# Design review of a minibinder against a bacterial DUF411 domain-containing protein

The surface covered by the starting binder runs from a helix of the target, a bacterial DUF411 domain-containing protein, across a short helical turn and onto neighbouring loops that carry cysteines and histidines. The binder was a helical miniprotein of 66 residues. Every structure and outcome here was computed, with each verdict resting on a predicted complex and none on a laboratory measurement.

Target sequence: MKTLAFLLSLLAFQALAGELTAYYSPSCGCCSKYFSRLERDGFNVKRVEVSPERLMEIKSQLGVPPQLRSCHTMVYEGRFIEGHVPPEGVRRVLKDRSLKGVASPHGRDSAMGGYEKQYETVRR

Starting binder: NRLYNLFKRVYDYQKREFERRARRLRRRRGGSGTPEEQFQEDLEEIVPPDRLAWFRMMQEYLERHA

Predicted starting complex, target first:
Amino acid sequence: MKTLAFLLSLLAFQALAGELTAYYSPSCGCCSKYFSRLERDGFNVKRVEVSPERLMEIKSQLGVPPQLRSCHTMVYEGRFIEGHVPPEGVRRVLKDRSLKGVASPHGRDSAMGGYEKQYETVRR
Amino acid sequence: NRLYNLFKRVYDYQKREFERRARRLRRRRGGSGTPEEQFQEDLEEIVPPDRLAWFRMMQEYLERHA
């Protein structure tokens, strides 16, 4: 009884987690590891391959800062997640509807397919 | 061309960021050729690996549509 109720609670929690739509270009080498790491950490990631041209249009529509743009962008309810933003920053986008998005600068952790340690918020 | 101008603007913003690393590399190694020629020769060392394919894609797009 208690074990079944615990498992059902875990399933319900996962079903309530928001879906991140991850747009990426065909040449994105490091993003697959990043998406997989997010999935292992409990995030729901829907991967959508798009042309580089379409990806650039998506980033522009979302207001992603030009200097931070790379080969993938995640979106939740019109809010962007640009770069290898750590789980804390991803959770900010899930919770804070006032944000335009969050972004991480590039660094060694991004190159390895991991999380950056820092992220910045971008306001509307 | 609107898409060309968008690619050009984004490329130029990112290239300015990478130029700091390029200048450091040129100082450490020395070299011949213009700064732009050396930038292109050393691109794989200047641009972070997770950005390289995207940056090259933008260069190729701009060259093709110039």

At the start, the binder's first helix lay along target E53, M56, S60, P66, Q67 and R69. Its third helix reached target S27, C30, H106 and A111, along with the stretches P52 to M56 and S70 to C71. Each step made one or more swaps in the binder and was compared with the best design so far.

Step 1. Q14->N/E17->L/P49->V was predicted to be damaging. The variant could not be placed on the target with confidence. Binder Q14 had hydrogen-bonded to the backbone of target P66 and R69, whereas E17 only grazed target Q67 and P49 had no consistent partner. The shorter asparagine may have fallen short of that backbone, but the swaps were not tested separately. None was kept.

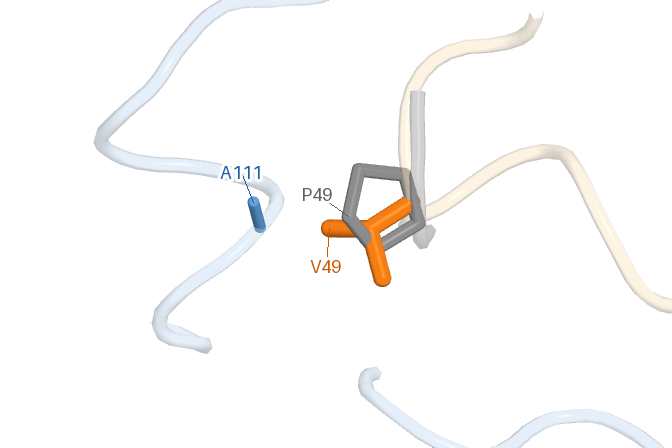
P49->V near target A111, with the variant overlaid on the earlier design's pose; close-ups show the old side chain in gray, the new one in orange and target residues in blue. Throughout, dashed lines are the polar contacts of just the one model drawn; a bond that most other predictions lack is treated as absent in the text.

Step 2. With E37->Q, predicted affinity rose. This position in the binder's second helix made no lasting contact with the target before or after losing its charge. Elsewhere, binder L3 came against target M56 and binder R9 against target P66. Any effect was presumably indirect, and the contacts did not reveal how it arose. Q37 was carried forward.

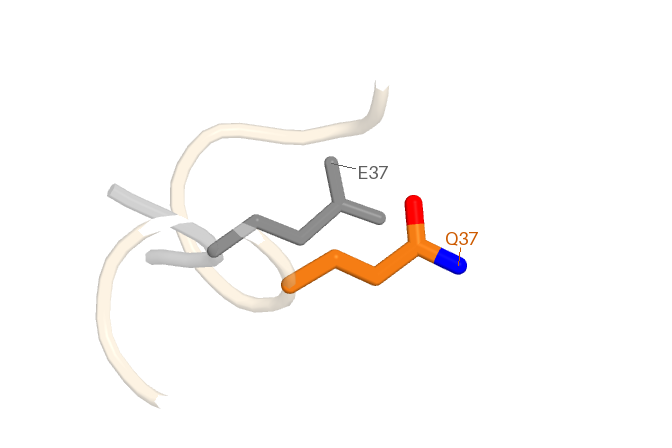
E37->Q, with no target residue near enough to be drawn.

Step 3. V10->S was predicted to strengthen binding greatly. In the first helix, valine had rested against target M56. Serine instead sat against target P66 and hydrogen-bonded to its backbone. A small hydroxyl-bearing side chain probably suited this spot because it could satisfy a polar group at close range, which valine cannot do. S10 was kept.

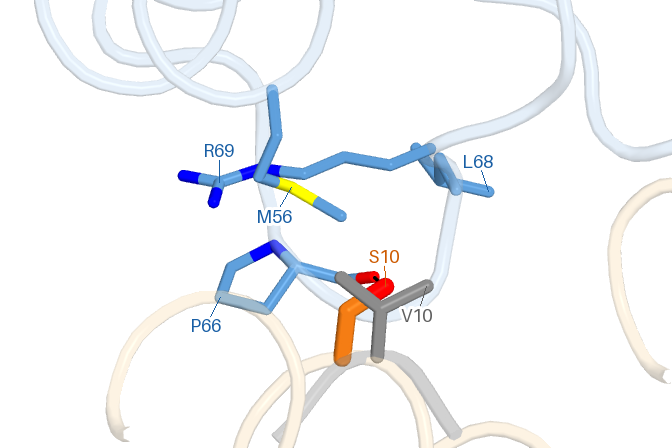
V10->S beside target M56, P66, L68 and R69.

Step 4. D50->A was predicted to be tolerated, with no real change either way. The third-helix aspartate had touched target C30, H106 and A111 and hydrogen-bonded to H106. Alanine gave these up but made a backbone-to-backbone hydrogen bond with target C71, while binder Q14 and R51 gained bonds to the backbone of target P66 and Q67, respectively. The gains may have offset the losses. D50 stayed.

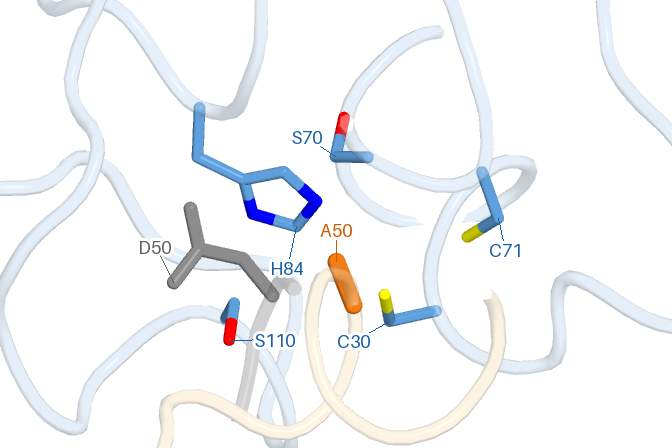
D50->A among target C30, S70, C71, H84 and S110, with the old binder overlaid on the new pose.

Step 5. The modelled interaction got stronger with L3->I/Y13->A/R51->Q. Binder I3 added target E57 to its contact with E53, and A13 still met target P66 and Q67 without the tyrosine ring. Binder R51 had lain against target H106; glutamine kept that contact, reached S70 and hydrogen-bonded to the backbone of R69. Binder R2 also formed a salt bridge with target E57. The new backbone bond was a plausible contributor, though this step could not apportion credit. All three swaps were adopted.

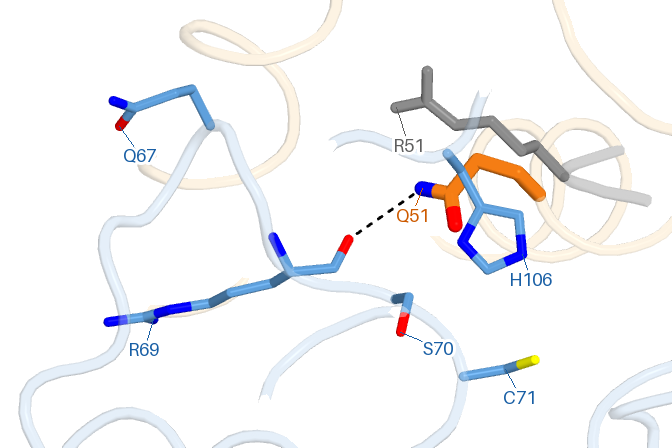
R51->Q with target Q67, R69, S70, C71 and H106.

Step 6. P48->N/D50->Y/W54->E was predicted to be severely damaging, and no reliable bound arrangement emerged. Binder P48, in the loop before the third helix, had touched target H106 and G107, and D50 had hydrogen-bonded to H106. Binder W54 had spread across target P52, L55, M56, S70 and C71. Putting a charge on that largely nonpolar patch was a likely cause, but the bulky Y50 or the lost proline could also have mattered. The swaps were dropped.

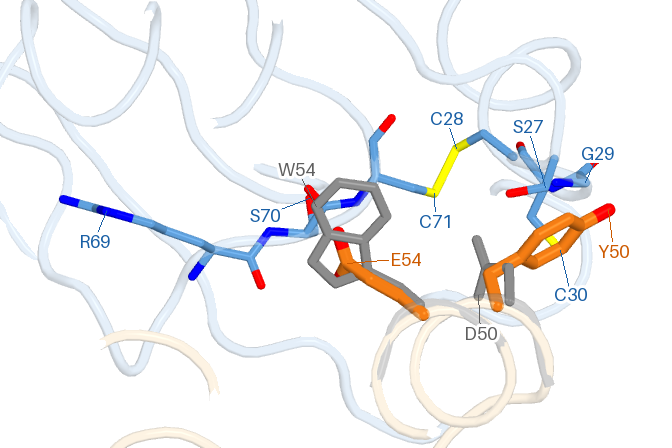
W54->E and D50->Y near target S27 to C30 and R69 to C71, with the variant overlaid on the earlier design's pose.

Step 7. Predicted affinity fell sharply with Q14->F. The glutamine had touched target Q67 and hydrogen-bonded to the backbone of R69. Phenylalanine could only lean on R69, and binder Q51 lost its own bond to that backbone as well. The ring probably covered a polar edge without offering it a hydrogen-bond partner. Q14 was retained.

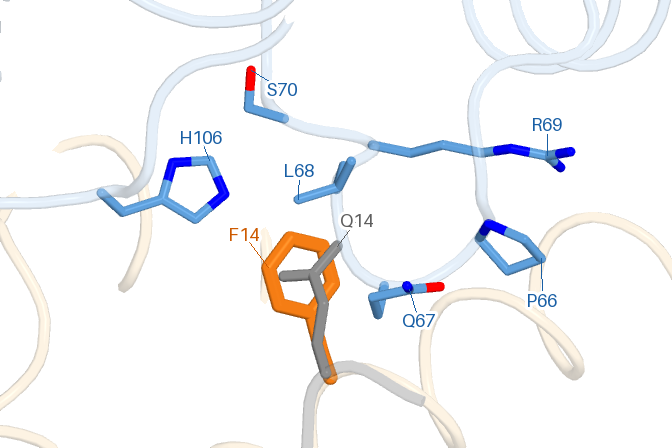
Q14->F beside target P66 to S70 and H106.

Step 8. M58->V was predicted to weaken binding. From the third helix, the methionine had nestled against target M56, which valine scarcely reached. Both residues are hydrophobic, so the shorter reach was the likelier problem, perhaps along with valine's poorer fit to a helix. M58 remained.

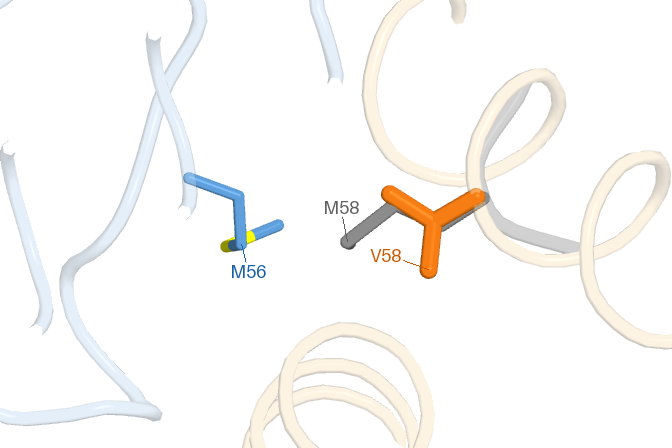
M58->V opposite target M56.

Step 9. For L6->W/S10->W/Q14->P, the modelled interaction got much weaker, and the binder had no dependable placement. Binder L6 had contacted target M56, E57 and S60, while S10 and Q14 had bonded to the backbone of target P66 and R69, respectively. The tryptophans may have crowded this face, and proline both lacks the side-chain amide and tends to break a helix. Any of these could have been responsible, and all were discarded.

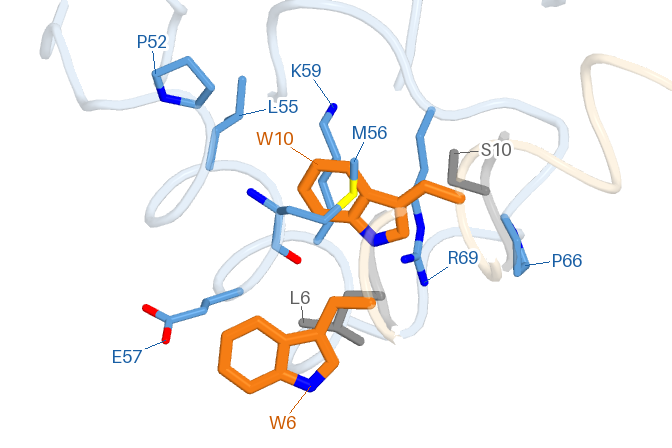
S10->W and L6->W near target P52, L55, M56, E57, K59, P66 and R69, with the variant overlaid on the earlier design's pose.

Step 10. V47->A was predicted to be helpful. This loop valine had no persistent target contact, and alanine merely brushed target R108. The larger changes lay elsewhere: binder I3 reached target M56, binder E17 reached target Q67, and binder S10 exchanged its bond to the P66 backbone for one to target R69. The R2 salt bridge disappeared. A smaller loop residue may have let the binder settle differently. A47 was carried forward.

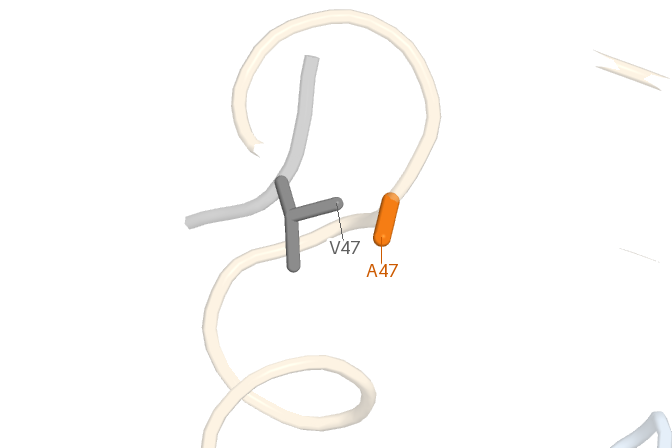
V47->A, with no target residue close enough to appear.

Step 11. I3->L was predicted to be harmless, leaving the design about level. Leucine kept the contact with target E53 but lost M56, and binder F7 lost target P52. Either hydrophobic isomer apparently served at this end of the first helix, which suggested that this swap had contributed little in step 5. I3 stayed.

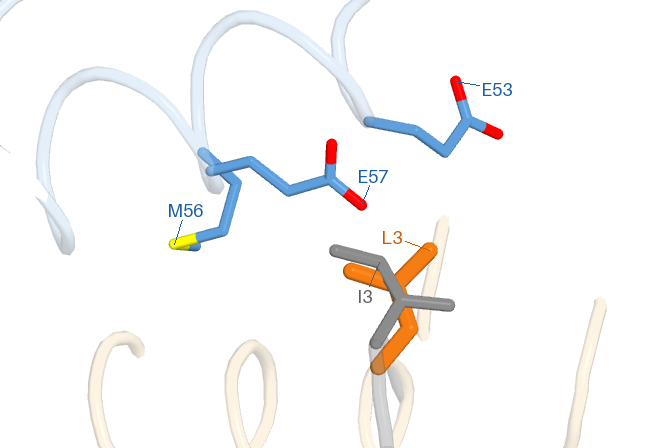
I3->L next to target E53, M56 and E57.

Step 12. R21->Y was predicted to be highly harmful. The first-helix arginine had hydrogen-bonded to the backbone of target P105, and with tyrosine the complex could not be modelled with confidence. A long, flexible hydrogen-bond donor probably reached that loop in a way a rigid ring could not. R21 was kept.

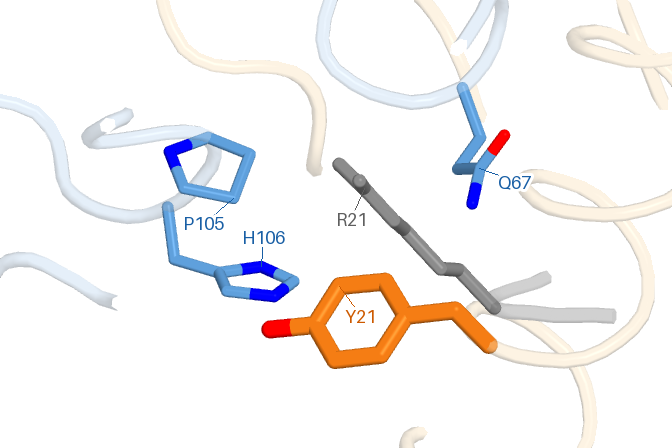
R21->Y near target Q67, P105 and H106, with the variant overlaid on the earlier design's pose.

Step 13. S10->V/A47->V/Q51->R, which restored three starting residues, was predicted to weaken binding greatly. Binder V10 touched target M56, P66 and R69 but lacked serine's hydrogen bond, and V47 no longer brushed target R108. Binder Q51 had bonded to the backbone of target Q67, L68 and R69, whereas arginine only rested on H106. The binder also shifted on the target. The result agreed with the earlier gains without isolating any one swap, and the reversions were rejected.

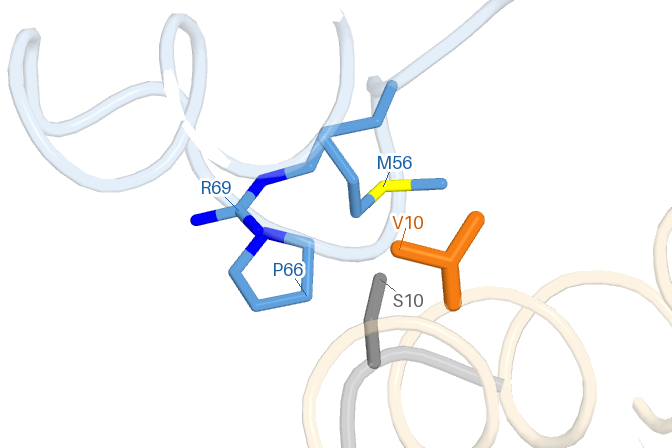
S10->V against target M56, P66 and R69.

Step 14. Q51->E made predicted affinity fall steeply. Glutamate lost the bonds to the backbone of target Q67, L68 and R69 and lay against H106 instead. The binder moved, and its Q14 lost the bond to R69. Glutamate has nearly the shape of glutamine but carries a negative charge and cannot donate to backbone carbonyls, so the neutral amide was probably what this site needed. Q51 remained.

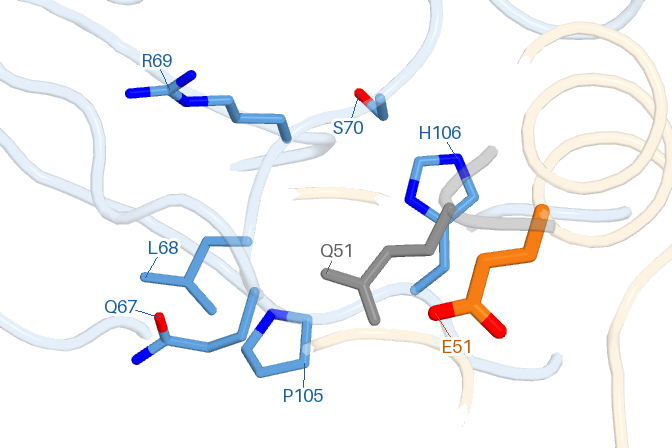
Q51->E with target Q67 to S70, P105 and H106.

Step 15. The modelled interaction became far weaker with Q51->W/A53->F/Y61->F. Binder W51 touched target H106 and made none of glutamine's backbone bonds. Binder F53 met target S27 where alanine had met C71, and F61 kept tyrosine's contact with target E53. Binder S10 and R21 lost their bonds to target R69 and P105, respectively. Step 14 made position 51 the leading suspect, although the other swaps could not be cleared. None was adopted.

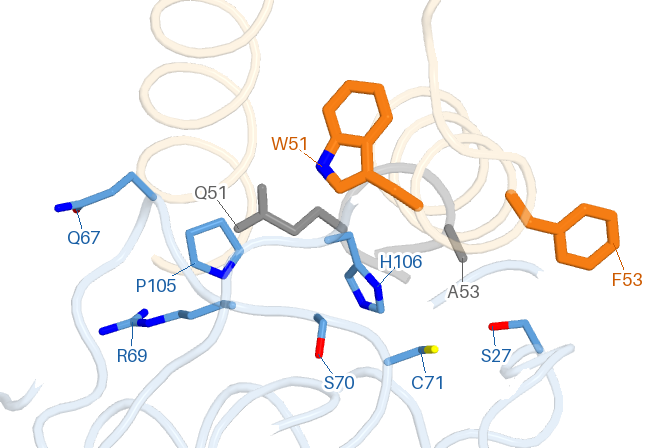
Q51->W and A53->F near target S27, Q67, R69, S70, C71, P105 and H106.

Step 16. S10->E was predicted to be very damaging. Serine had touched target M56 and hydrogen-bonded to R69. Glutamate contacted M56, P66 and R69 and even formed a salt bridge with R69, while binder I3 lost M56. The bridge evidently did not compensate, perhaps because a larger, charged side chain was costly to bury there. S10 stayed.

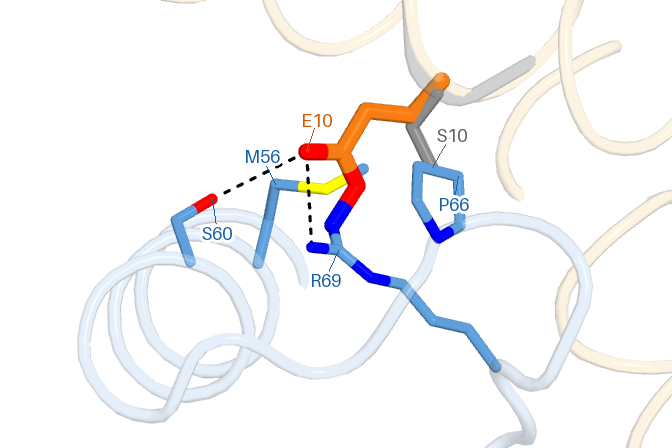
S10->E among target M56, S60, P66 and R69.

Step 17. Predicted affinity fell a long way with Y61->E. Late in the third helix, the tyrosine had lain against target E53, so glutamate brought two negative charges together. The binder changed position, with I3 and S10 leaving target M56 and S10 losing its bond to R69. Repulsion and the loss of the ring were the likely causes. Y61 was retained.

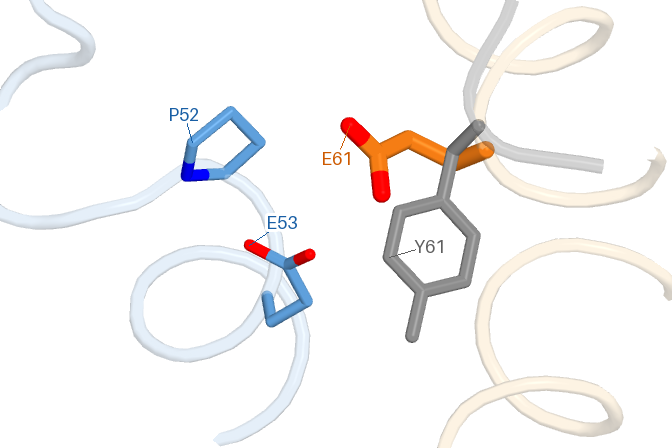
Y61->E facing target P52 and E53.

Step 18. A53->S was predicted to be tolerated, with little net effect. This third-helix position kept its contact with target C71 and added a hydrogen bond to the backbone of target S27, while binder R2 regained its salt bridge with target E57. These additions brought no clear benefit, so binder A53 stayed.

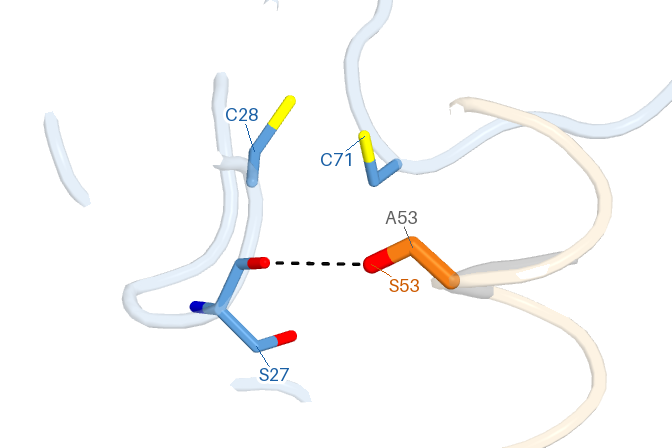
A53->S beside target S27, C28 and C71.

Step 19. A53->M was predicted to be harmless, leaving the modelled interaction essentially unchanged. Methionine extended the contact from target C71 to C28 and C30. The site seemed to have room for a longer, flexible side chain without rewarding it. The swap was not kept.

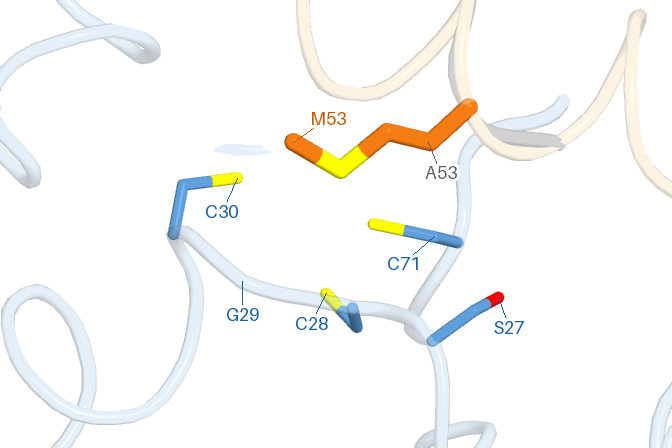
A53->M near target S27 to C30 and C71.

The best design overall came from step 10. It carried L3->I/V10->S/Y13->A/E37->Q/V47->A/R51->Q, had a confidently modelled interface and was predicted to bind far more strongly than the starting design.

Final binder: NRIYNLFKRSYDAQKREFERRARRLRRRRGGSGTPEQQFQEDLEEIAPPDQLAWFRMMQEYLERHA

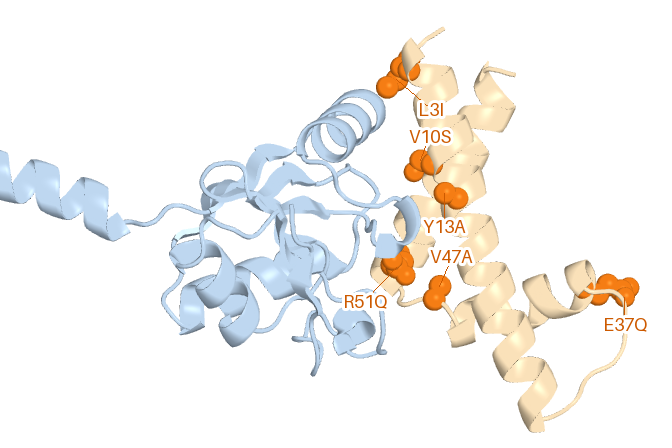
The whole final complex, with the target in pale blue, the binder in pale orange and the side chains that differ from the start as orange spheres.

For this target, the predictions favored hydrogen bonds to the exposed backbone from P66 to R69, supplied by glutamines at binder positions 14 and 51. They also favored a small serine at binder position 10, beside target M56 and R69, and an arginine at 21 reaching the backbone of target P105. Next to these polar contacts, binder I3, L6, F7, W54 and M58 gathered around target M56, with Y61 against target E53. Methionine at 58 was preferred to the shorter valine, while the case for W54 rested on its broad contacts and on a combined swap. Away from the main contacts, glutamine at 37 and alanine at 47 were predicted to help, probably indirectly.

The predictions left some freedom at binder positions 3 (isoleucine or leucine), 53 (alanine, serine or methionine) and, in an earlier design, 50 (aspartate or alanine). They disfavored glutamate at 10, 51 or 61 and an aromatic ring in place of Q14 or R21. An added salt bridge or a wider contact was not enough on its own to raise predicted affinity.